The starting design is an antibody Fv set against large ribosomal subunit protein bL17 from Buchnera aphidicola subsp. Schizaphis graminum. Every structure and binding effect described here is computed rather than measured. Heavy chain (HC) and light chain (LC) residues are numbered sequentially along each chain, and residues without a chain label belong to the target.

Target sequence: MRHRKIGRKLNCKSDHRNAIFKNMACSLILNEIIKTTLAKAKELRRIVEPMITLSKIDTVAHRRLLFSRIRNNEVIAKLFKKIGPIFYNRSGGYTRILKCGFRFGDKAPMAYIELVDRVRKSKEKKKLSSNNNLIKNK

Starting design: VH: EVQLVESGGGLVQPGGSLKLSCAASGFTLSDYNINWVRQAPGKGLEWVARIDTKGDNYDTYYADSVKDRFTISRDDSKNTAYLQMNNLKTEDTAVYYCARPPTPGYVGFAYWGQGTLVTVSS VL: QTVVTQEPSLTVSPGGTVTLTCGSSTGAVTDGHSPNWVQQKPGQAPRGLIGSTNNRYSGTPARFSGSLLGGKAALTLSGVQPEDEAEYYCLLRYSLLYVFGGGTKLTVL

Computed backbone of the complex, before any changes:
């Protein structure tokens, strides 16, 4: 213990990173598509897909477990009311990553990550489809 | 006390229109998805439509038997849900209930109103 | 066309045990169908009893229990009371849509 930096420095990057991915997971569930770096999209997939698997069966225990991870009642409600039921018969592969160029400045590879079966109405889905070149350029 | 009160039922000719209301009291309607369910005289229950909350983009879902003829809506500021019924047929004759889930963020049919009768007859 | 099937009628003596079943034309009923049970007494509005297979709603007596049994949803009444005489509907979820069963009329001797 004494050979390691105390919890403040040890936890700063980990707490910040957990908060970023928690917020990104909430955004992906609520909006069903987000743009981020390719590296973050791959990591986000590993976080979100187990959440979707858990949401297929709506129990108090499952809701408590997901709440301990995400702490967002709107996201939990959408997961169990809509997303889990849509993906019930799918064994993983709930997300798709679409590479979309590089970020200005640091040239970080960019990507969209999206839910493969969209819950949002066709109006919202049509709007996102119409903005496809915008999605690819961010 | 949780209450749902349906109104707007009545006698209408085939091809006519009616708008049903579901007034909520004892709870905040905006927290719940709302379903309409109907029961023809002497028959079983039939699910008709669902409307989700604002957080779920007010998404709507319909049974095939009413799709493109019925429109579910809500006005959360009035604590009321609606069912607009167009091009009514004799087979739409039923008592129409609205129903609410047990808790916010769930789906389900825990609480029901007393119903409003719609009769579609020549 | 999806059909949800229930026994048309069942009879049970007061204090007895009865199990109502709910089958799907699409195959075995699972927790993904989120089986719901609704009670309707003669001349009354329906009331919800159970959701998500086995989750009793507030006010549902403990003698009502839900389960999955032999590829069907099941509602078991243990220690049946005369006031349990009613029609019981199951409701299954298919993705984001719902289908009611035909209902079971439970007669208590």
């Amino acid at each position: 213990m004494r050979h390691r930096k105390i919890g403040r420095k040890l936890n700063c990057k980990s707490d910040h990173r957990n908060a970023i991915f928690k917020n990104m997971a909430c955004s992906l569930i609520l909006n069903e598509i987000i743009k981020t770096t390719l590296a973050k999209a791959k990591e986000l997939r590993r976080i979100v897909e187990p959440m979707i698997t858990l949401s297929k069966i709506d129990t108090v225990a499952h809701r408590r477990l997901l709440f301990s991870r995400i702490r967002n009642n709107e996201v939990i409600a959408k997961l169990f009311k809509k997303i889990g039921p849509i993906f019930y018969n799918r064994s993983g592969g709930y997300t798709r990553i679409l590479k979309c160029g590089f970020r200005f400045g640091d040239k970080a590879p960019m990507a969209y990550i999206e839910l493969v079966d969209r819950v949002r109405k066709s109006k919202e889905k049509k709007k996102l489809s119409s903005n496809n070149n915008l999605i690819k350029n961010k | 006390e949780v209450q749902l009160v349906e109104s707007g039922g009545g006698l209408v000719q085939p091809g006519g229109s009616l708008k049903l209301s579901c007034a909520a009291s004892g709870f905040t309607l905006s927290d719940y998805n709302i379903n309409w369910v109907r029961q023809a005289p002497g028959k079983g229950l039939e699910w008709v439509a669902r409307i989700d909350t604002k957080g779920d983009n007010y998404d709507t879902y319909y049974a095939d038997s009413v799709k493109d003829r019925f429109t579910i809506s809500r006005d959360d500021s009035k604590n009321t849900a609606y069912l607009q019924m167009n091009n009514l047929k004799t087979e739409d004759t039923a008592v129409y209930y609205c129903a609410r889930p047990p808790t916010p963020g769930y789906v389900g049919f825990a609480y029901w109103g007393q119903g409003t009768l719609v009769t579609v007859s020549s | 066309q999806t059909v949800v099937t229930q026994e048309p009628s069942l009879t049970v003596s007061p204090g007895g045990t009865v199990t109502l079943t709910c089958g799907s034309s699409t195959g075995a009923v699972t927790d993904g169908h989120s089986p719901n049970w609704v009670q309707q007494k003669p001349g009354q509005a329906p009331r919800g009893l159970i959701g998500s297979t086995n989750n009793r709603y507030s006010g549902t007596p403990a003698r009502f229990s839900g389960s999955l049994l032999g590829g069907k949803a099941a509602l078991t009444l243990s220690g049946v009371q005369p006031e349990d005489e009613a029609e019981y509907y199951c409701l299954l979820r298919y993705s984001l849509l719902y289908v009611f069963g035909g209902g079971t009329k439970l007669t208590v001797l």

The Fv sits over a helical stretch bearing Lys81 and Lys82. HC Asp52 and HC Asp59 form salt bridges with Lys82, and HC Tyr61 hydrogen-bonds to it. HC Asp56 pairs with Lys81 and makes a backbone hydrogen bond with Lys82. CDR-H3 meets Arg63 and Lys81, CDR-L1 reaches Ile57 and Tyr88, and CDR-L3 covers Lys82, Pro85 and Ile86.

The HC G55D mutation is predicted to be highly detrimental to binding relative to the starting design. This CDR-H2 glycine only grazes Glu74, and the mutant cannot be placed reliably on the target. An aspartate may repel the glutamate, or strain a turn that relies on glycine's backbone freedom.

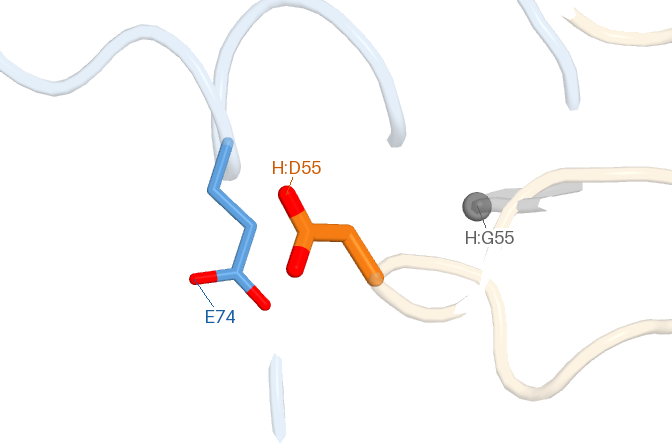
HC G55D is shown with Glu74, with the old side chain gray, the new one orange and target residues blue. Throughout, dashed lines are the polar contacts of just the one model drawn; some don't hold up in repeat predictions, and the text doesn't count them.

With HC V107P, the modelled binder is far looser than the running best, still the starting design. The valine in CDR-H3 rests against Lys81, whereas proline yields no dependable pose. Proline restricts the backbone and removes an amide hydrogen, so it may distort the loop as well as alter the packing.

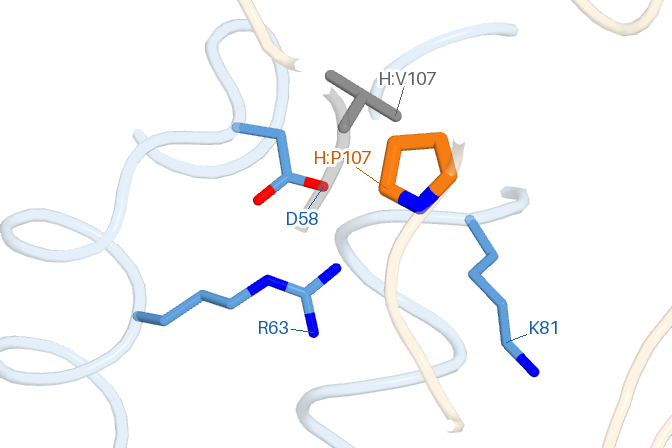
HC V107P is shown with target residues Asp58, Arg63 and Lys81.

Predicted binding strength for the HC Y106R mutant is lower than for the running best. The CDR-H3 tyrosine lies against Arg63, and without it the binding mode is uncertain. An aromatic ring is a good partner for arginine, while a second positive charge probably brings repulsion.

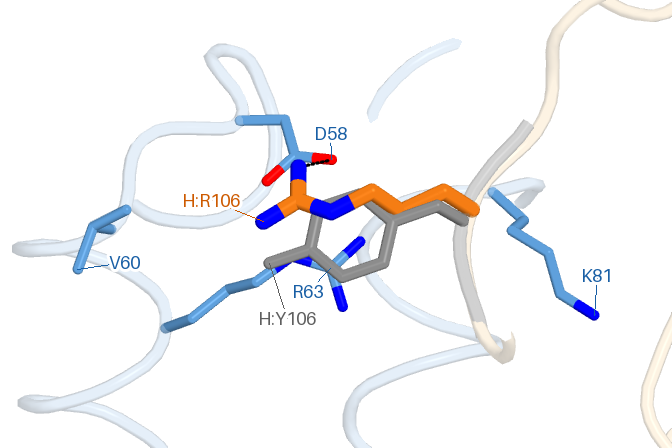
HC Y106R is shown with target residues Asp58, Val60, Arg63 and Lys81.

LC R93A weakens predicted binding. The long arginine side chain reaches from CDR-L3 to Pro85, but no convincing complex emerges with alanine. A methyl group is presumably too short to supply the same contact.

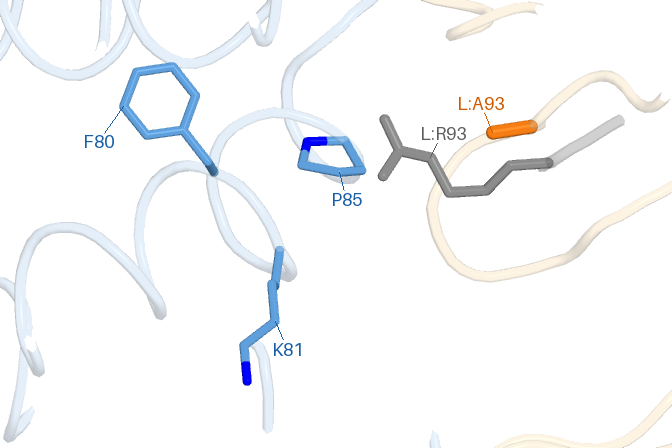
LC R93A is shown with target residues Phe80, Lys81 and Pro85.

HC D52T is expected to be strongly detrimental relative to the running best. It removes a CDR-H2 salt bridge to Lys82 and leaves the Fv without a well-defined position. Threonine can form hydrogen bonds, but probably cannot substitute for the charge pairing.

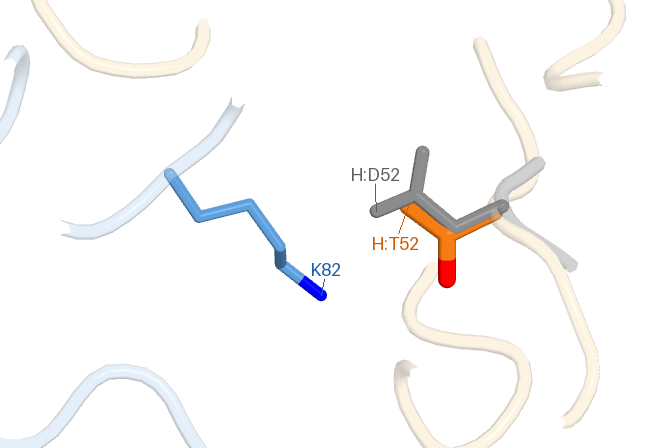
HC D52T, laid onto the earlier design's pose, is shown with target Lys82.

The HC G105Y mutant is computed to bind much more loosely than the running best. The glycine hydrogen-bonds to Arg63 through its backbone, which puts this part of CDR-H3 close to the target. With tyrosine the placement is unresolved, plausibly because there is no room for a bulky ring.

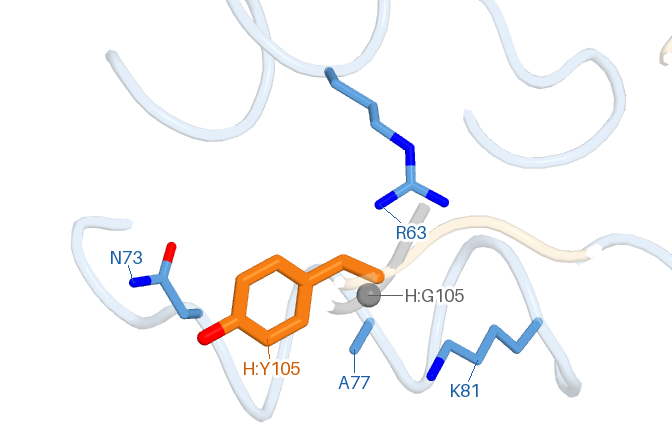
HC G105Y is shown with target residues Arg63, Asn73, Ala77 and Lys81.

For HC D59T, modelled binding strength falls far below that of the running best. The CDR-H2 aspartate both touches Lys82 and pairs with its charge, while the mutant has no trustworthy pose. Losing an acid beside this basic surface is a likely cause.

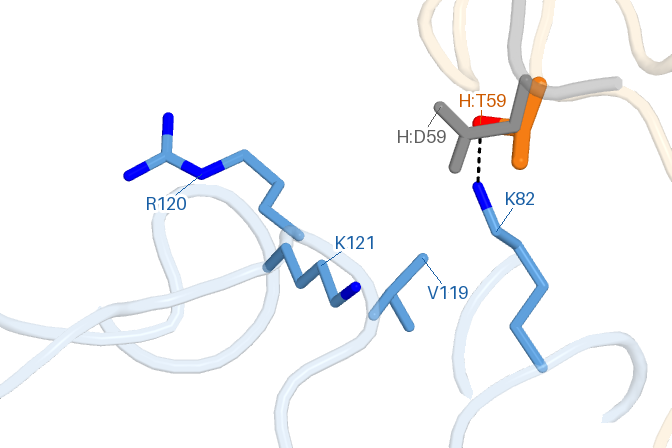
HC D59T is shown with target residues Lys82, Val119, Arg120 and Lys121.

HC N33D improves predicted binding. The asparagine in CDR-H1 only brushes Lys81, whereas aspartate forms a salt bridge with it. The two side chains are nearly the same shape, so the gain probably comes from charge. This mutant becomes the running best.

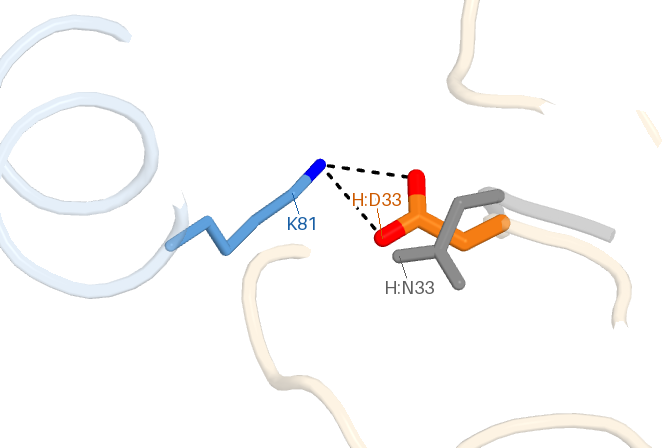
HC N33D is shown with target Lys81.

Relative to this new running best, HC D33S is predicted to be detrimental. Serine hydrogen-bonds to Lys81 in place of the salt bridge, and LC Arg93 loses a hydrogen bond that it makes to the Phe80 backbone in the running best. A neutral hydroxyl appears to be only a partial substitute for the carboxylate.

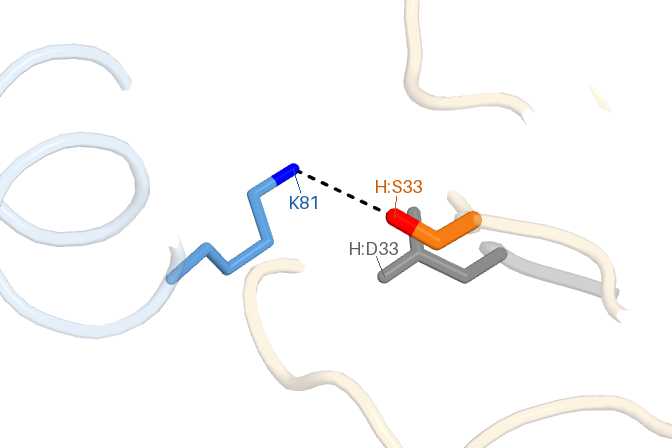
HC D33S is shown with target Lys81.

HC D33E gives a far looser binder than the running best in the predictions. Although the charge is conserved, the defined salt bridge to Lys81 gives way to an uncertain pose. The extra methylene may crowd the site or carry the carboxylate past its partner. HC Asp33 is retained.

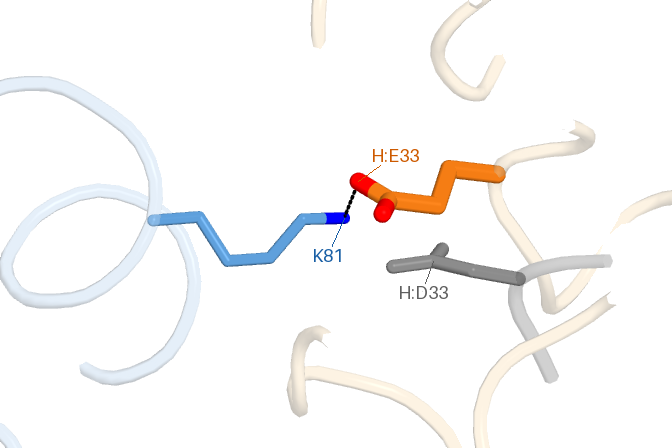
HC D33E is shown with target Lys81.

Computed binding strength for the LC S95Y mutant is lower than for the running best. The CDR-L3 serine makes only glancing contact with Pro85 and Ile86. Tyrosine packs against Ile86, but the bond between LC Arg93 and the Phe80 backbone disappears, suggesting that accommodating the ring costs more than its packing returns.

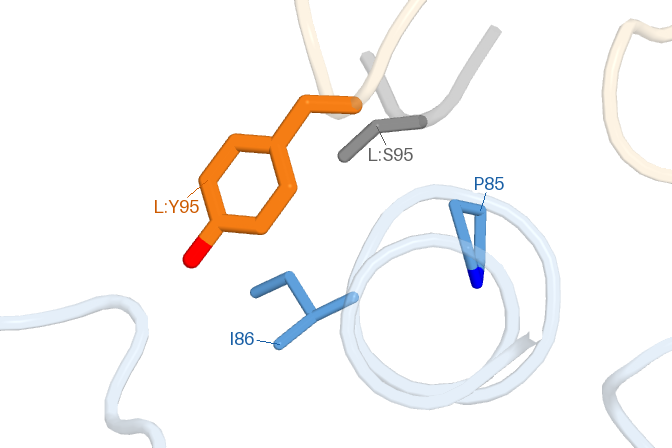
LC S95Y is shown with target residues Pro85 and Ile86.

HC G105A strengthens modelled binding and is carried forward alongside HC N33D. Alanine keeps the backbone hydrogen bond to Arg63. Elsewhere, HC Pro104 gains a backbone hydrogen bond to Lys81 and LC His33 settles against Tyr88, while HC Asp56 loses its backbone bond with Lys82. A methyl group may steady CDR-H3 while fitting where tyrosine could not.

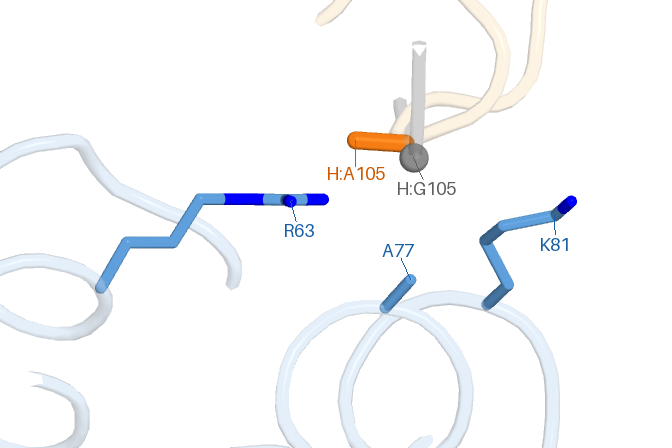
HC G105A is shown with target residues Arg63, Ala77 and Lys81.

LC R93Q is expected to impair binding relative to the running best. Arginine bonds to the Phe80 backbone and lies along Pro85, whereas glutamine scarcely reaches Lys81 and Pro85. A contact between HC Asn57 and Arg120 is also lost. Together with the alanine result, this suggests a need for arginine's length and guanidinium group.

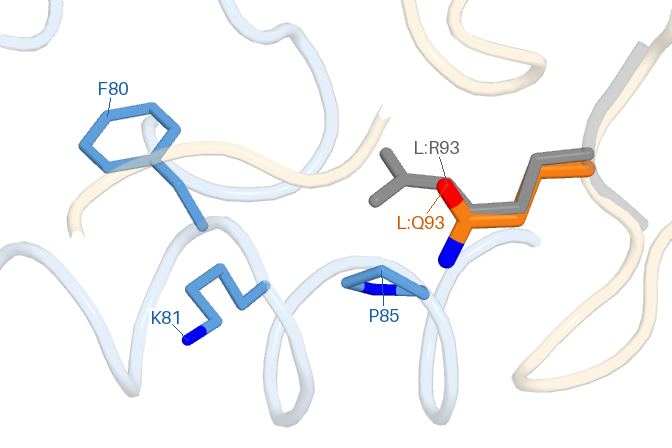
LC R93Q is shown with target residues Phe80, Lys81 and Pro85.

The HC D52N mutant is predicted to hold the target far more loosely than the running best does. Where aspartate pairs with Lys82, asparagine makes no persistent contact. HC Tyr61 loses its hydrogen bond to Lys82, and HC Asn57 leaves Arg120. HC Asp56 picks up a salt bridge to Lys82 but comes close to the like-charged Glu32. Since even a similarly shaped amide fares poorly, charge seems decisive at HC position 52.

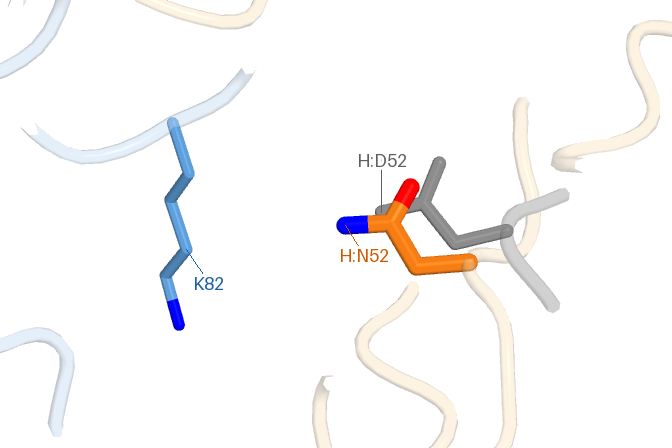
HC D52N is shown with target Lys82.

Modelled binding strength for LC S95D is far lower than for the running best. Serine's light touch on Pro85 and Ile86 is replaced by no stable contact, the pose shifts, and LC His33 separates from Tyr88. A carboxylate is probably costly to desolvate beside these nonpolar residues.

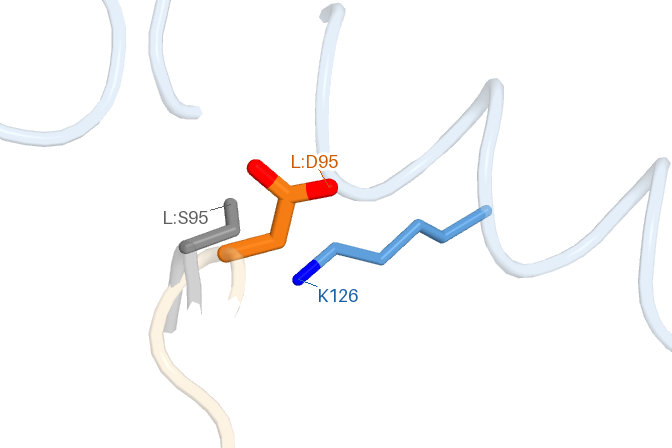
LC S95D is shown with target Lys126, with the old binder laid onto the new pose.

HC D59E improves computed binding and is kept. Glutamate gives up the aspartate's salt bridge with Lys82 and rests against Arg120 instead. HC Asn57 loses its own contact with Arg120, HC Tyr61 loses its hydrogen bond to Lys82, and HC Arg50 now places a positive charge near that lysine. These mostly unfavorable changes do not explain the gain.

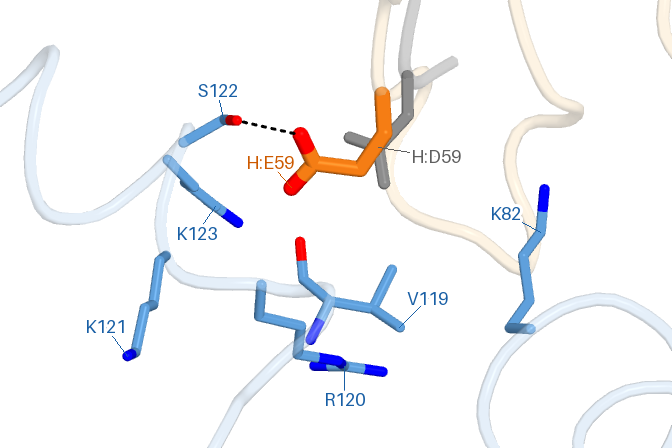
HC D59E is shown with target residues including Lys82, Val119, Arg120 and Lys121.

The best design overall combines HC N33D, HC G105A and HC D59E. It is predicted to bind far better than the starting design, and its interface is modelled with confidence.

Final design: VH: EVQLVESGGGLVQPGGSLKLSCAASGFTLSDYDINWVRQAPGKGLEWVARIDTKGDNYETYYADSVKDRFTISRDDSKNTAYLQMNNLKTEDTAVYYCARPPTPAYVGFAYWGQGTLVTVSS VL: QTVVTQEPSLTVSPGGTVTLTCGSSTGAVTDGHSPNWVQQKPGQAPRGLIGSTNNRYSGTPARFSGSLLGGKAALTLSGVQPEDEAEYYCLLRYSLLYVFGGGTKLTVL

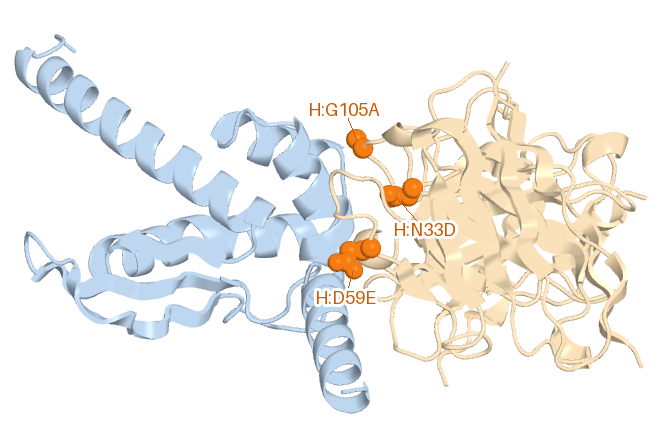
The final complex is shown with the target pale blue, the binder pale orange and side chains that differ from the start as orange spheres.

Against this target, the predictions favor well-placed acids around Lys81, Lys82 and Arg120. HC position 33 prefers aspartate for Lys81, HC position 52 prefers aspartate for Lys82, and HC position 59 does best with glutamate against Arg120. Length matters as well as charge, since the same extension from aspartate to glutamate helps at HC position 59 and is very costly at HC position 33. In CDR-H3, they favor the small HC Ala105 and aromatic HC Tyr106 at Arg63, with HC Val107 on Lys81. In CDR-L3, they favor the long LC Arg93 for Phe80 and Pro85, and the small, neutral LC Ser95 beside Ile86.

The changes to avoid, on these predictions, are neutralizing those three acids, adding an acid at HC position 55 or LC position 95, and placing a large ring at HC position 105 or LC position 95. Facing Arg63 with another arginine, putting proline at HC position 107 and shortening LC Arg93 are likewise disfavored.